# Substitutions in a minibinder for glycine cleavage system protein H

Our target is glycine cleavage system protein H from the TACK group.

Target sequence: MRDINIDGYVIPKNLLYSENHVWAKARGDVLVLGVTDFLQKMLGTIISVNFPGNDSPIRRGNPLVWLESLKAVVAILSPINCELMEVNERLREKPCIVNIEPYDEGWIAIVKALNQNDLKVFKSAEEYARAILALSRYEQYQVS

Starting binder sequence: MSEEQIKQAKRILKLLKKFAENAGDYIEELDKFSPEEKQKYISELIQEYIDAAKKLAKIINQN

Co-folded model of the target and the binder:
């Protein structure tokens, strides 16, 4: 499938997206989650990844991971209620993988949805692309 | 410098240390790119460091 490229941001068409910039690759009720190209570019180089650990099930809106850059420390919030199955342990040693391969080796977590109907919160790549285009252009007007 | 300014400066220095420690790994991950792309990414890394260092300098020079 083709990628959408909008204002230099890559958005693969085979993924689902949340409004808080989490991508999901779903196979039934199991999801691989990560951060989008838009978010990793906004954060800059990631220098630390902290997985909060043992609070399963994870509620929607609770942290999956904390990412630290020179600019910020940001919680990446779960878009759904889920059970944590696995975290990407490589990110502890090489946080920069999030920047370089956000959609591949830079994945954050594998989760199991507690309710498969919760997958409806995700948007298509096209819907997400329109949302981030509007956001990107709004910021340009506010700066000028 | 106030105690708050010193605390803030120490935090930025700690972040710059972490950034430098990770930069080698970042550069290694760039080996798959063309020399021109690699130079661009390295330039962006340097600019991030400079911007953080400028923030530190502003804290130190506040009256």

Every structure and binding outcome here comes from computation rather than experiment.

## Leu15→Tyr

With Leu15→Tyr in place, the target is predicted to be engaged far worse than by our baseline, the starting design. Leu15, on the binder's first helix, rests against target Ile47 and Glu68. The mutant cannot be placed reliably on the target, so we can only infer that the ring is too bulky here.

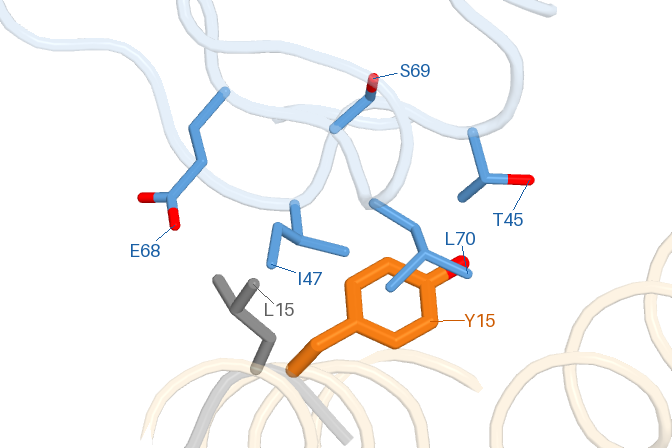
Leu15→Tyr near target Ile47, Glu68 and Leu70, with the old side chain gray, the new one orange and target residues blue. Dashes in these pictures mark polar contacts in a single prediction; the text follows the consensus of the predictions, so the two can differ.

## Leu30→Ala

Following Leu30→Ala, the complex shows essentially unchanged predicted binding. Both side chains, on the first helix, only graze target Ile100, so there is probably little to lose by trimming. We keep the baseline.

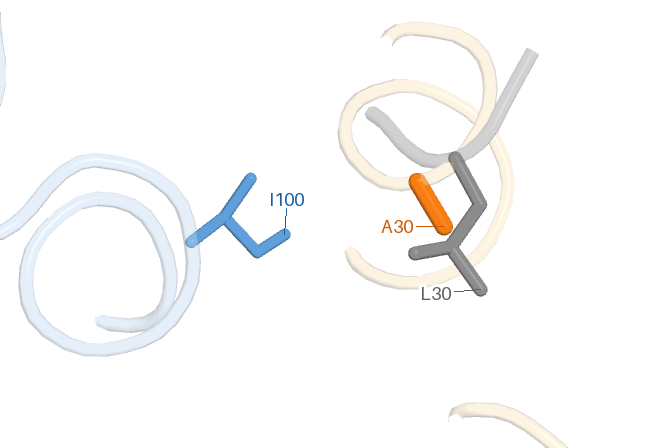
Leu30→Ala beside target Ile100.

## Phe19→Leu

Assuming the binder acquires Phe19→Leu, we expect a less stable complex. Phe19 reaches from the first helix to target Thr45, Ile47 and Leu70, and with leucine no dependable binding arrangement emerges. Leucine is hydrophobic too, but presumably it cannot cover this patch as a broad ring does. Phe19 stays.

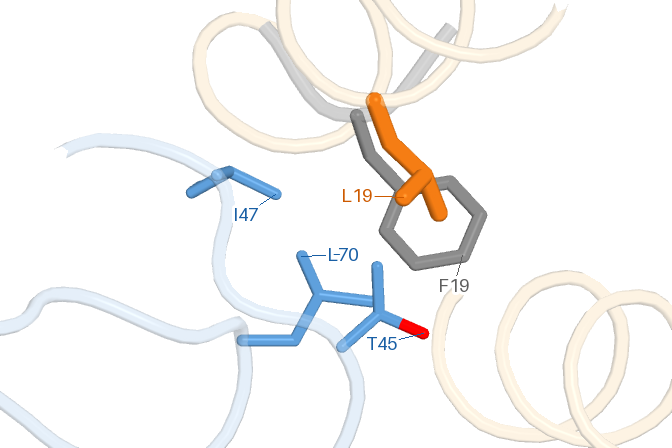
Phe19→Leu with target Thr45, Ile47 and Leu70.

## Leu45→Phe

Leu45→Phe yields a binder predicted to grip the target more firmly than the baseline. On the second helix, both residues lie against target Thr45, and the ring may simply cover it better. Elsewhere, binder Glu28 gains a salt bridge to target Lys94 and binder Glu29 reaches target Ile97, while binder Arg11 loses its salt bridge to target Glu68. This mutant becomes our baseline.

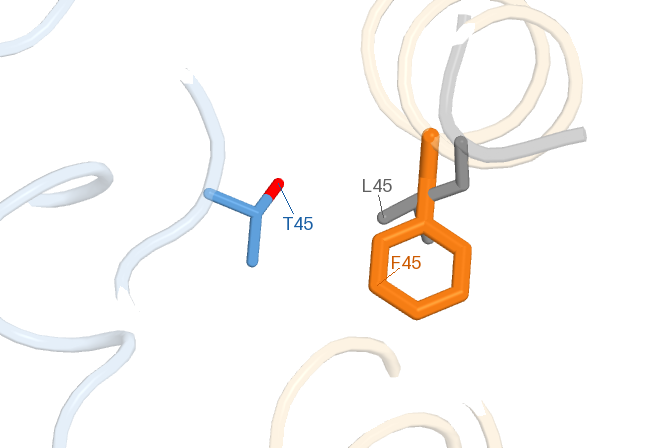
Leu45→Phe against target Thr45.

## Asn22→Val

Relative to the baseline, Asn22→Val makes the predicted interaction weaker. Asn22, on the first helix, hydrogen-bonds to the backbone of target Ile47. Valine gives that up for nonpolar contact with target Ile47 and Cys96, and binder Glu29 and Tyr41 lose their packing against target Ile97 and Ile100, respectively. We leave valine behind.

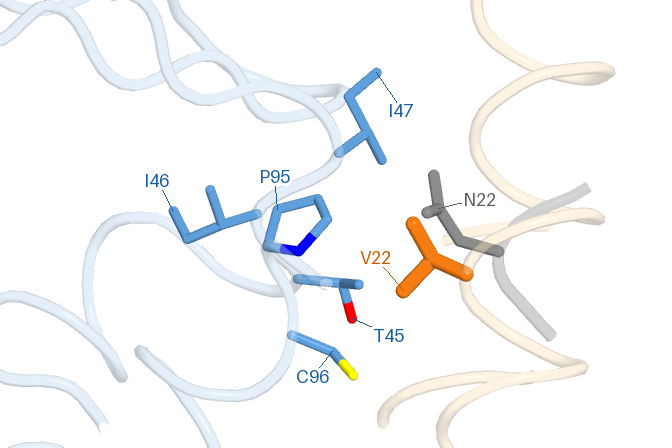
Asn22→Val among target Thr45, Ile47, Pro95 and Cys96.

## Asn22→Leu

With Asn22→Leu in place, the target is engaged about as well as by the baseline, according to the prediction. Leucine also gives up the hydrogen bond, and settles against target Ile47 and Pro95. So losing that bond cannot by itself explain the valine result. Perhaps leucine's longer reach compensates, or valine's branching next to the backbone suits the helix poorly. The baseline keeps Asn22.

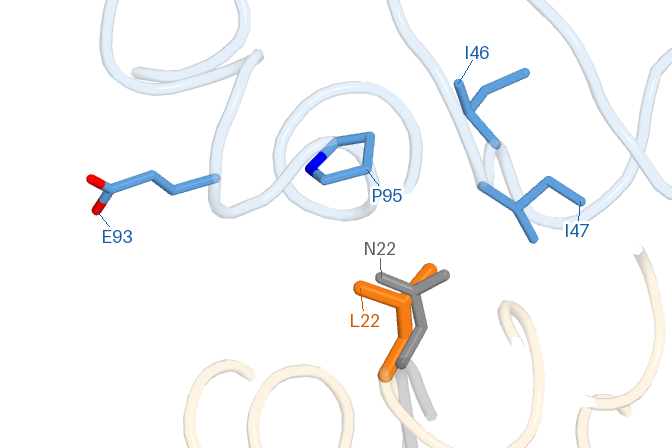
Asn22→Leu near target Ile46, Ile47 and Pro95.

## Pro35→Glu

Following Pro35→Glu, predicted binding is about the same. Neither residue, at the start of the second helix, makes lasting contact with the target, which probably explains the indifference. Pro35 remains.

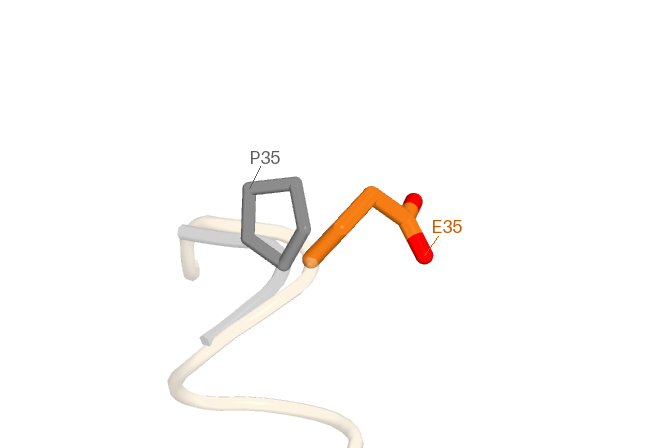
Pro35→Glu, with no target residue close enough to be drawn.

## Asp25→Tyr

If the binder acquires Asp25→Tyr, the modelled complex is much less stable. Asp25, on the first helix, lies against target Lys94. Tyrosine keeps that contact and adds target Glu93, while binder Tyr41 loses its hold on target Ile100. The contacts hardly explain so large a drop, though a small acid may suit a neighboring lysine better than a bulky ring does. We keep Asp25.

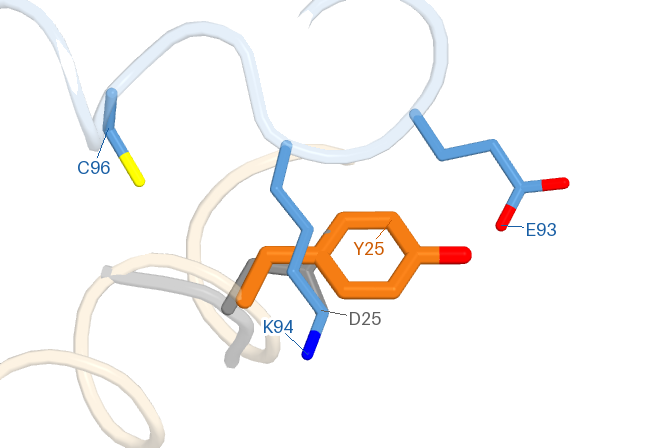
Asp25→Tyr with target Glu93, Lys94 and Cys96.

## Lys18→Leu

Lys18→Leu yields a binder expected to hold the target less firmly. Notice that this first-helix lysine does two jobs: it packs against target Ile47, and its charged tip pairs with target Glu68. Leucine manages only the packing, so the missing salt bridge is the likely cost. Lys18 stays.

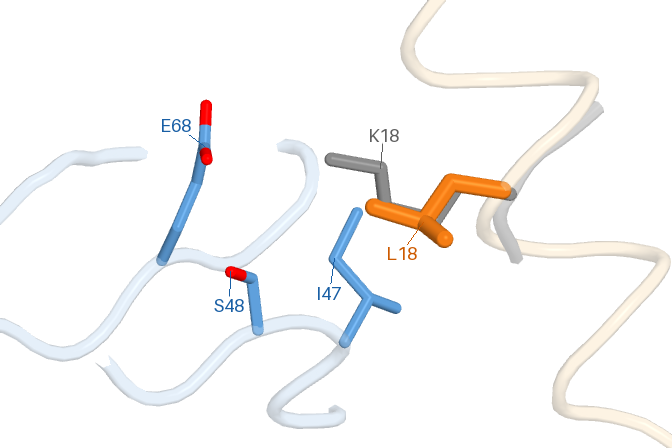
Lys18→Leu beside target Ile47, Ser48 and Glu68.

## Leu16→Pro/Tyr49→Glu

Relative to the baseline, Leu16→Pro/Tyr49→Glu makes the predicted interaction far weaker. Leu16 on the first helix and Tyr49 on the second each just brush target Leu70, and the mutant has no trustworthy placement. Proline can disrupt a helix, and glutamate brings charge toward a hydrophobic residue, but we cannot separate their effects. Neither is kept.

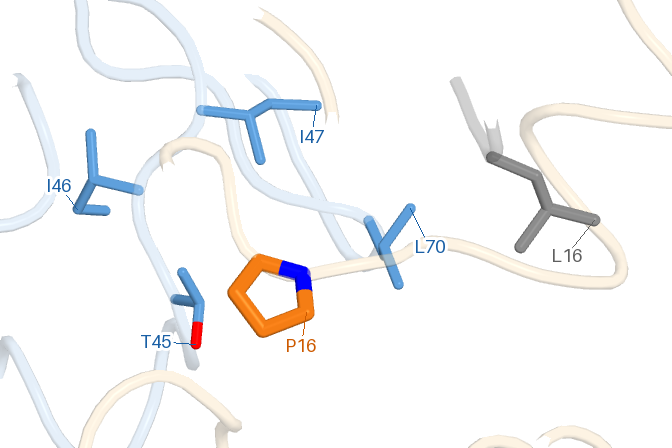
Leu16→Pro, with the mutant laid onto the earlier design's pose, near target Thr45, Ile47 and Leu70.

## Tyr41→Arg

With Tyr41→Arg in place, the target is predicted to be engaged better than by the baseline. Tyr41, on the second helix, sits against target Ile100, whereas arginine only skims target Asn99 and Ile100. Elsewhere, binder Arg11 regains its salt bridge to target Glu68, and binder Lys32 meets target Glu101. The local contacts do not explain the gain, although positive charge may help near this acidic stretch of the target. Arg41 joins Phe45 in the baseline.

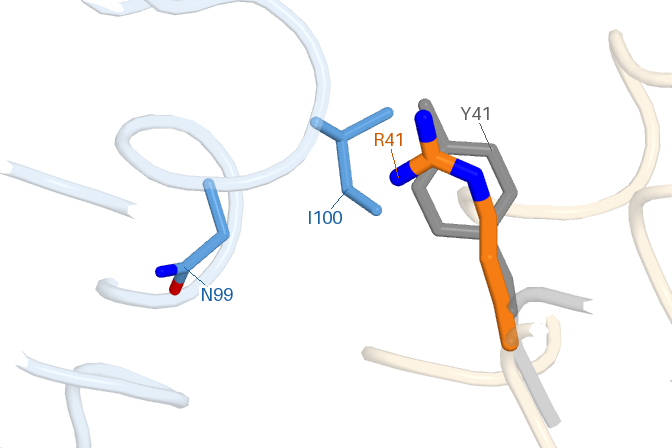
Tyr41→Arg near target Asn99 and Ile100.

## Glu48→Ser

Following Glu48→Ser, the complex shows severely impaired predicted binding. From the second helix, Glu48 lies against target Gly44 and Thr45 and hydrogen-bonds to both the backbone and the side chain of that threonine. Serine is left with a glancing contact to target Leu70. It can form hydrogen bonds, but it is apparently too short to make these. We retain Glu48.

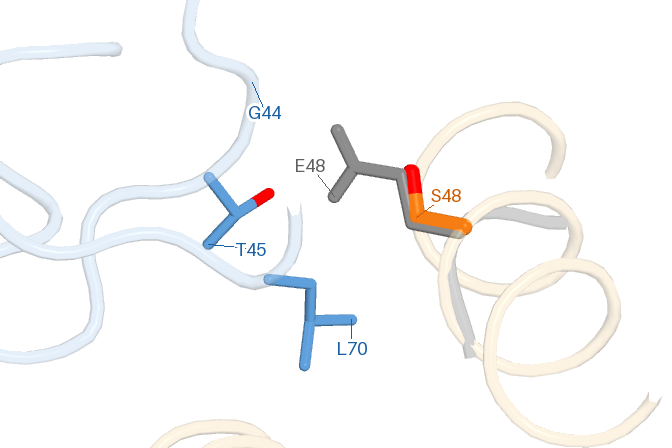
Glu48→Ser with target Gly44, Thr45 and Leu70.

## Glu29→Leu/Leu30→Ala

Assuming the binder acquires Glu29→Leu/Leu30→Ala, we expect a more stable complex. Glu29, on the first helix, forms a salt bridge with target Lys94 and touches target Ile100, but it also sits near the like charge of target Glu101. Leu29 instead nestles against target Cys96, Ile97 and Ile100. Ala30 has no persistent target contact, and binder Asn22 loses its hydrogen bond.

A better match to this hydrophobic surface is a plausible reason for the gain, but this mutant alone cannot divide the credit. Both substitutions enter the baseline.

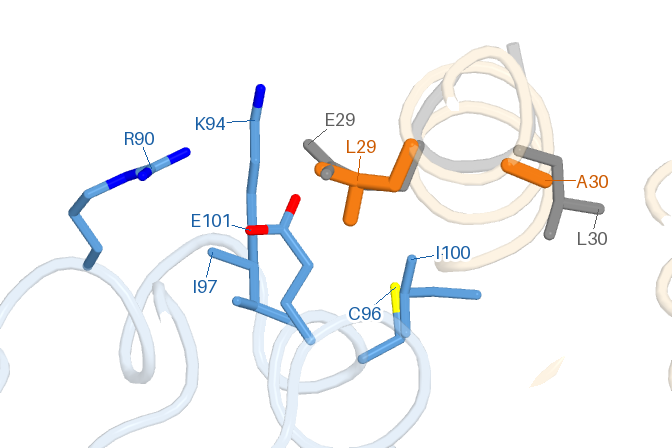
Glu29→Leu/Leu30→Ala near target Lys94, Cys96, Ile97, Ile100 and Glu101.

## Leu15→Ile

Leu15→Ile yields a binder whose predicted grip is looser than the baseline's. In this baseline Leu15 leans on target Glu68, while isoleucine contacts target Leu70 instead. The two side chains are the same size, so together with the tyrosine result, this suggests that shape matters here as well as bulk. Leu15 stays.

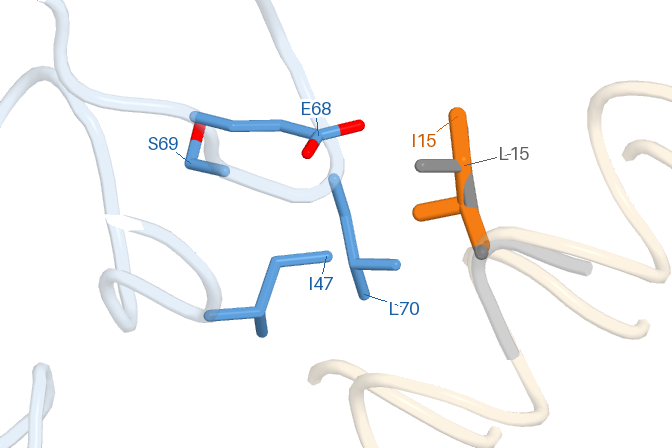
Leu15→Ile among target Ile47, Glu68, Ser69 and Leu70.

## Tyr26→Phe

Relative to the baseline, Tyr26→Phe makes the predicted interaction neither clearly stronger nor weaker. Either ring, projecting from the first helix, rests on target Cys96 and Ile100, so the hydroxyl seems dispensable. We stay with Tyr26.

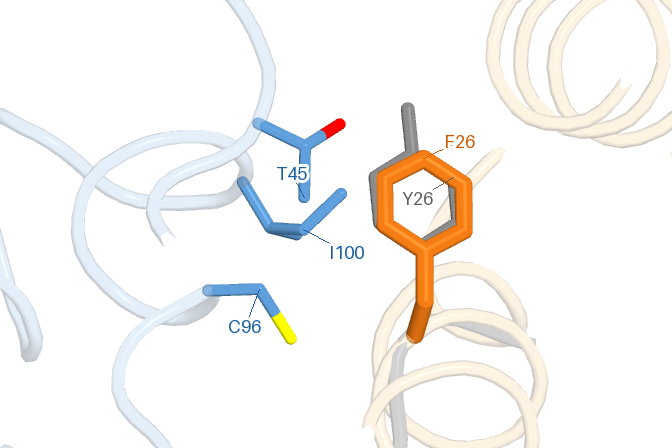
Tyr26→Phe with target Thr45, Cys96 and Ile100.

## Leu29→Glu

With Leu29→Glu in place, the target is predicted to be engaged worse than by the baseline. Glutamate still touches target Cys96, Ile97 and Ile100 and restores the salt bridge to target Lys94, and binder Asn22 recovers its hydrogen bond. But the acid now lies near target Glu101 and Glu105, and binder Lys32 loses contact with target Ile100.

Because Ala30 remains, this mutant isolates position 29 and supports leucine's part in the earlier gain. Repulsion, and the cost of holding a charge against a hydrophobic surface, probably outweigh the recovered bonds. We keep Leu29.

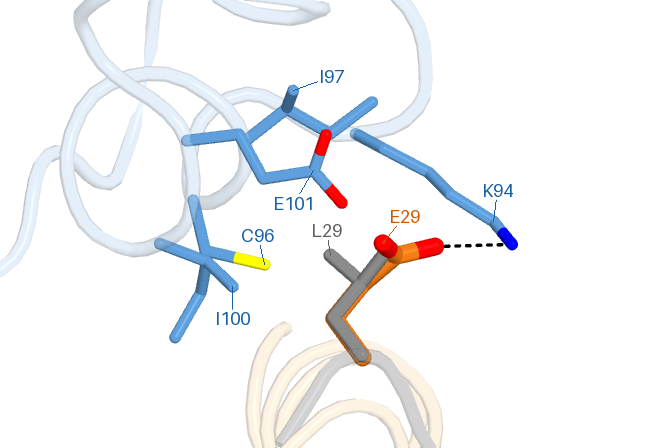
Leu29→Glu near target Lys94, Cys96, Ile97, Ile100 and Glu101.

## The resulting design

Our best design carries Glu29→Leu/Leu30→Ala/Tyr41→Arg/Leu45→Phe. It is predicted to bind far better than the starting design, with a confidently modelled interface.

Final binder sequence: MSEEQIKQAKRILKLLKKFAENAGDYIELADKFSPEEKQKRISEFIQEYIDAAKKLAKIINQN

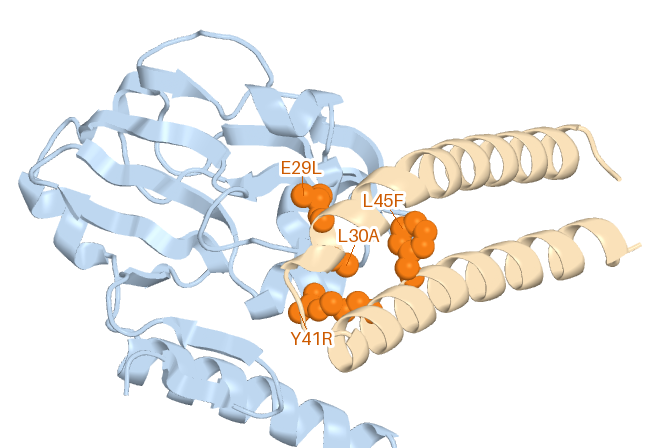
The whole final complex, with the target pale blue, the binder pale orange and side chains that differ from the start as orange spheres.

## What this target wants from a binder

Around target Thr45, Ile47, Glu68 and Leu70, the predictions favor closely fitted side chains. On the binder, that means leucine at 15, phenylalanine at 19 and at 45, and a lysine at 18 that can pair with target Glu68. They also favor glutamate at 48, long enough to hydrogen-bond to target Thr45.

Around target Cys96, Ile97 and Ile100, the predictions favor hydrophobic cover from binder Leu29 and from either tyrosine or phenylalanine at 26. Binder Lys32 and Phe33 also contact this area, though neither was varied. At the edges, aspartate is preferred to tyrosine at binder position 25, and arginine to tyrosine at 41. Positions 30 and 35 tolerate the substitutions tried, and 22 accepts asparagine or leucine.

On the same computed evidence, we would avoid tyrosine or isoleucine at 15, leucine at 18 or 19, valine at 22, serine at 48, and Pro16 combined with Glu49. We would also avoid glutamate at 29, where even a salt bridge does not seem to pay for placing an acid among hydrophobic and acidic neighbors.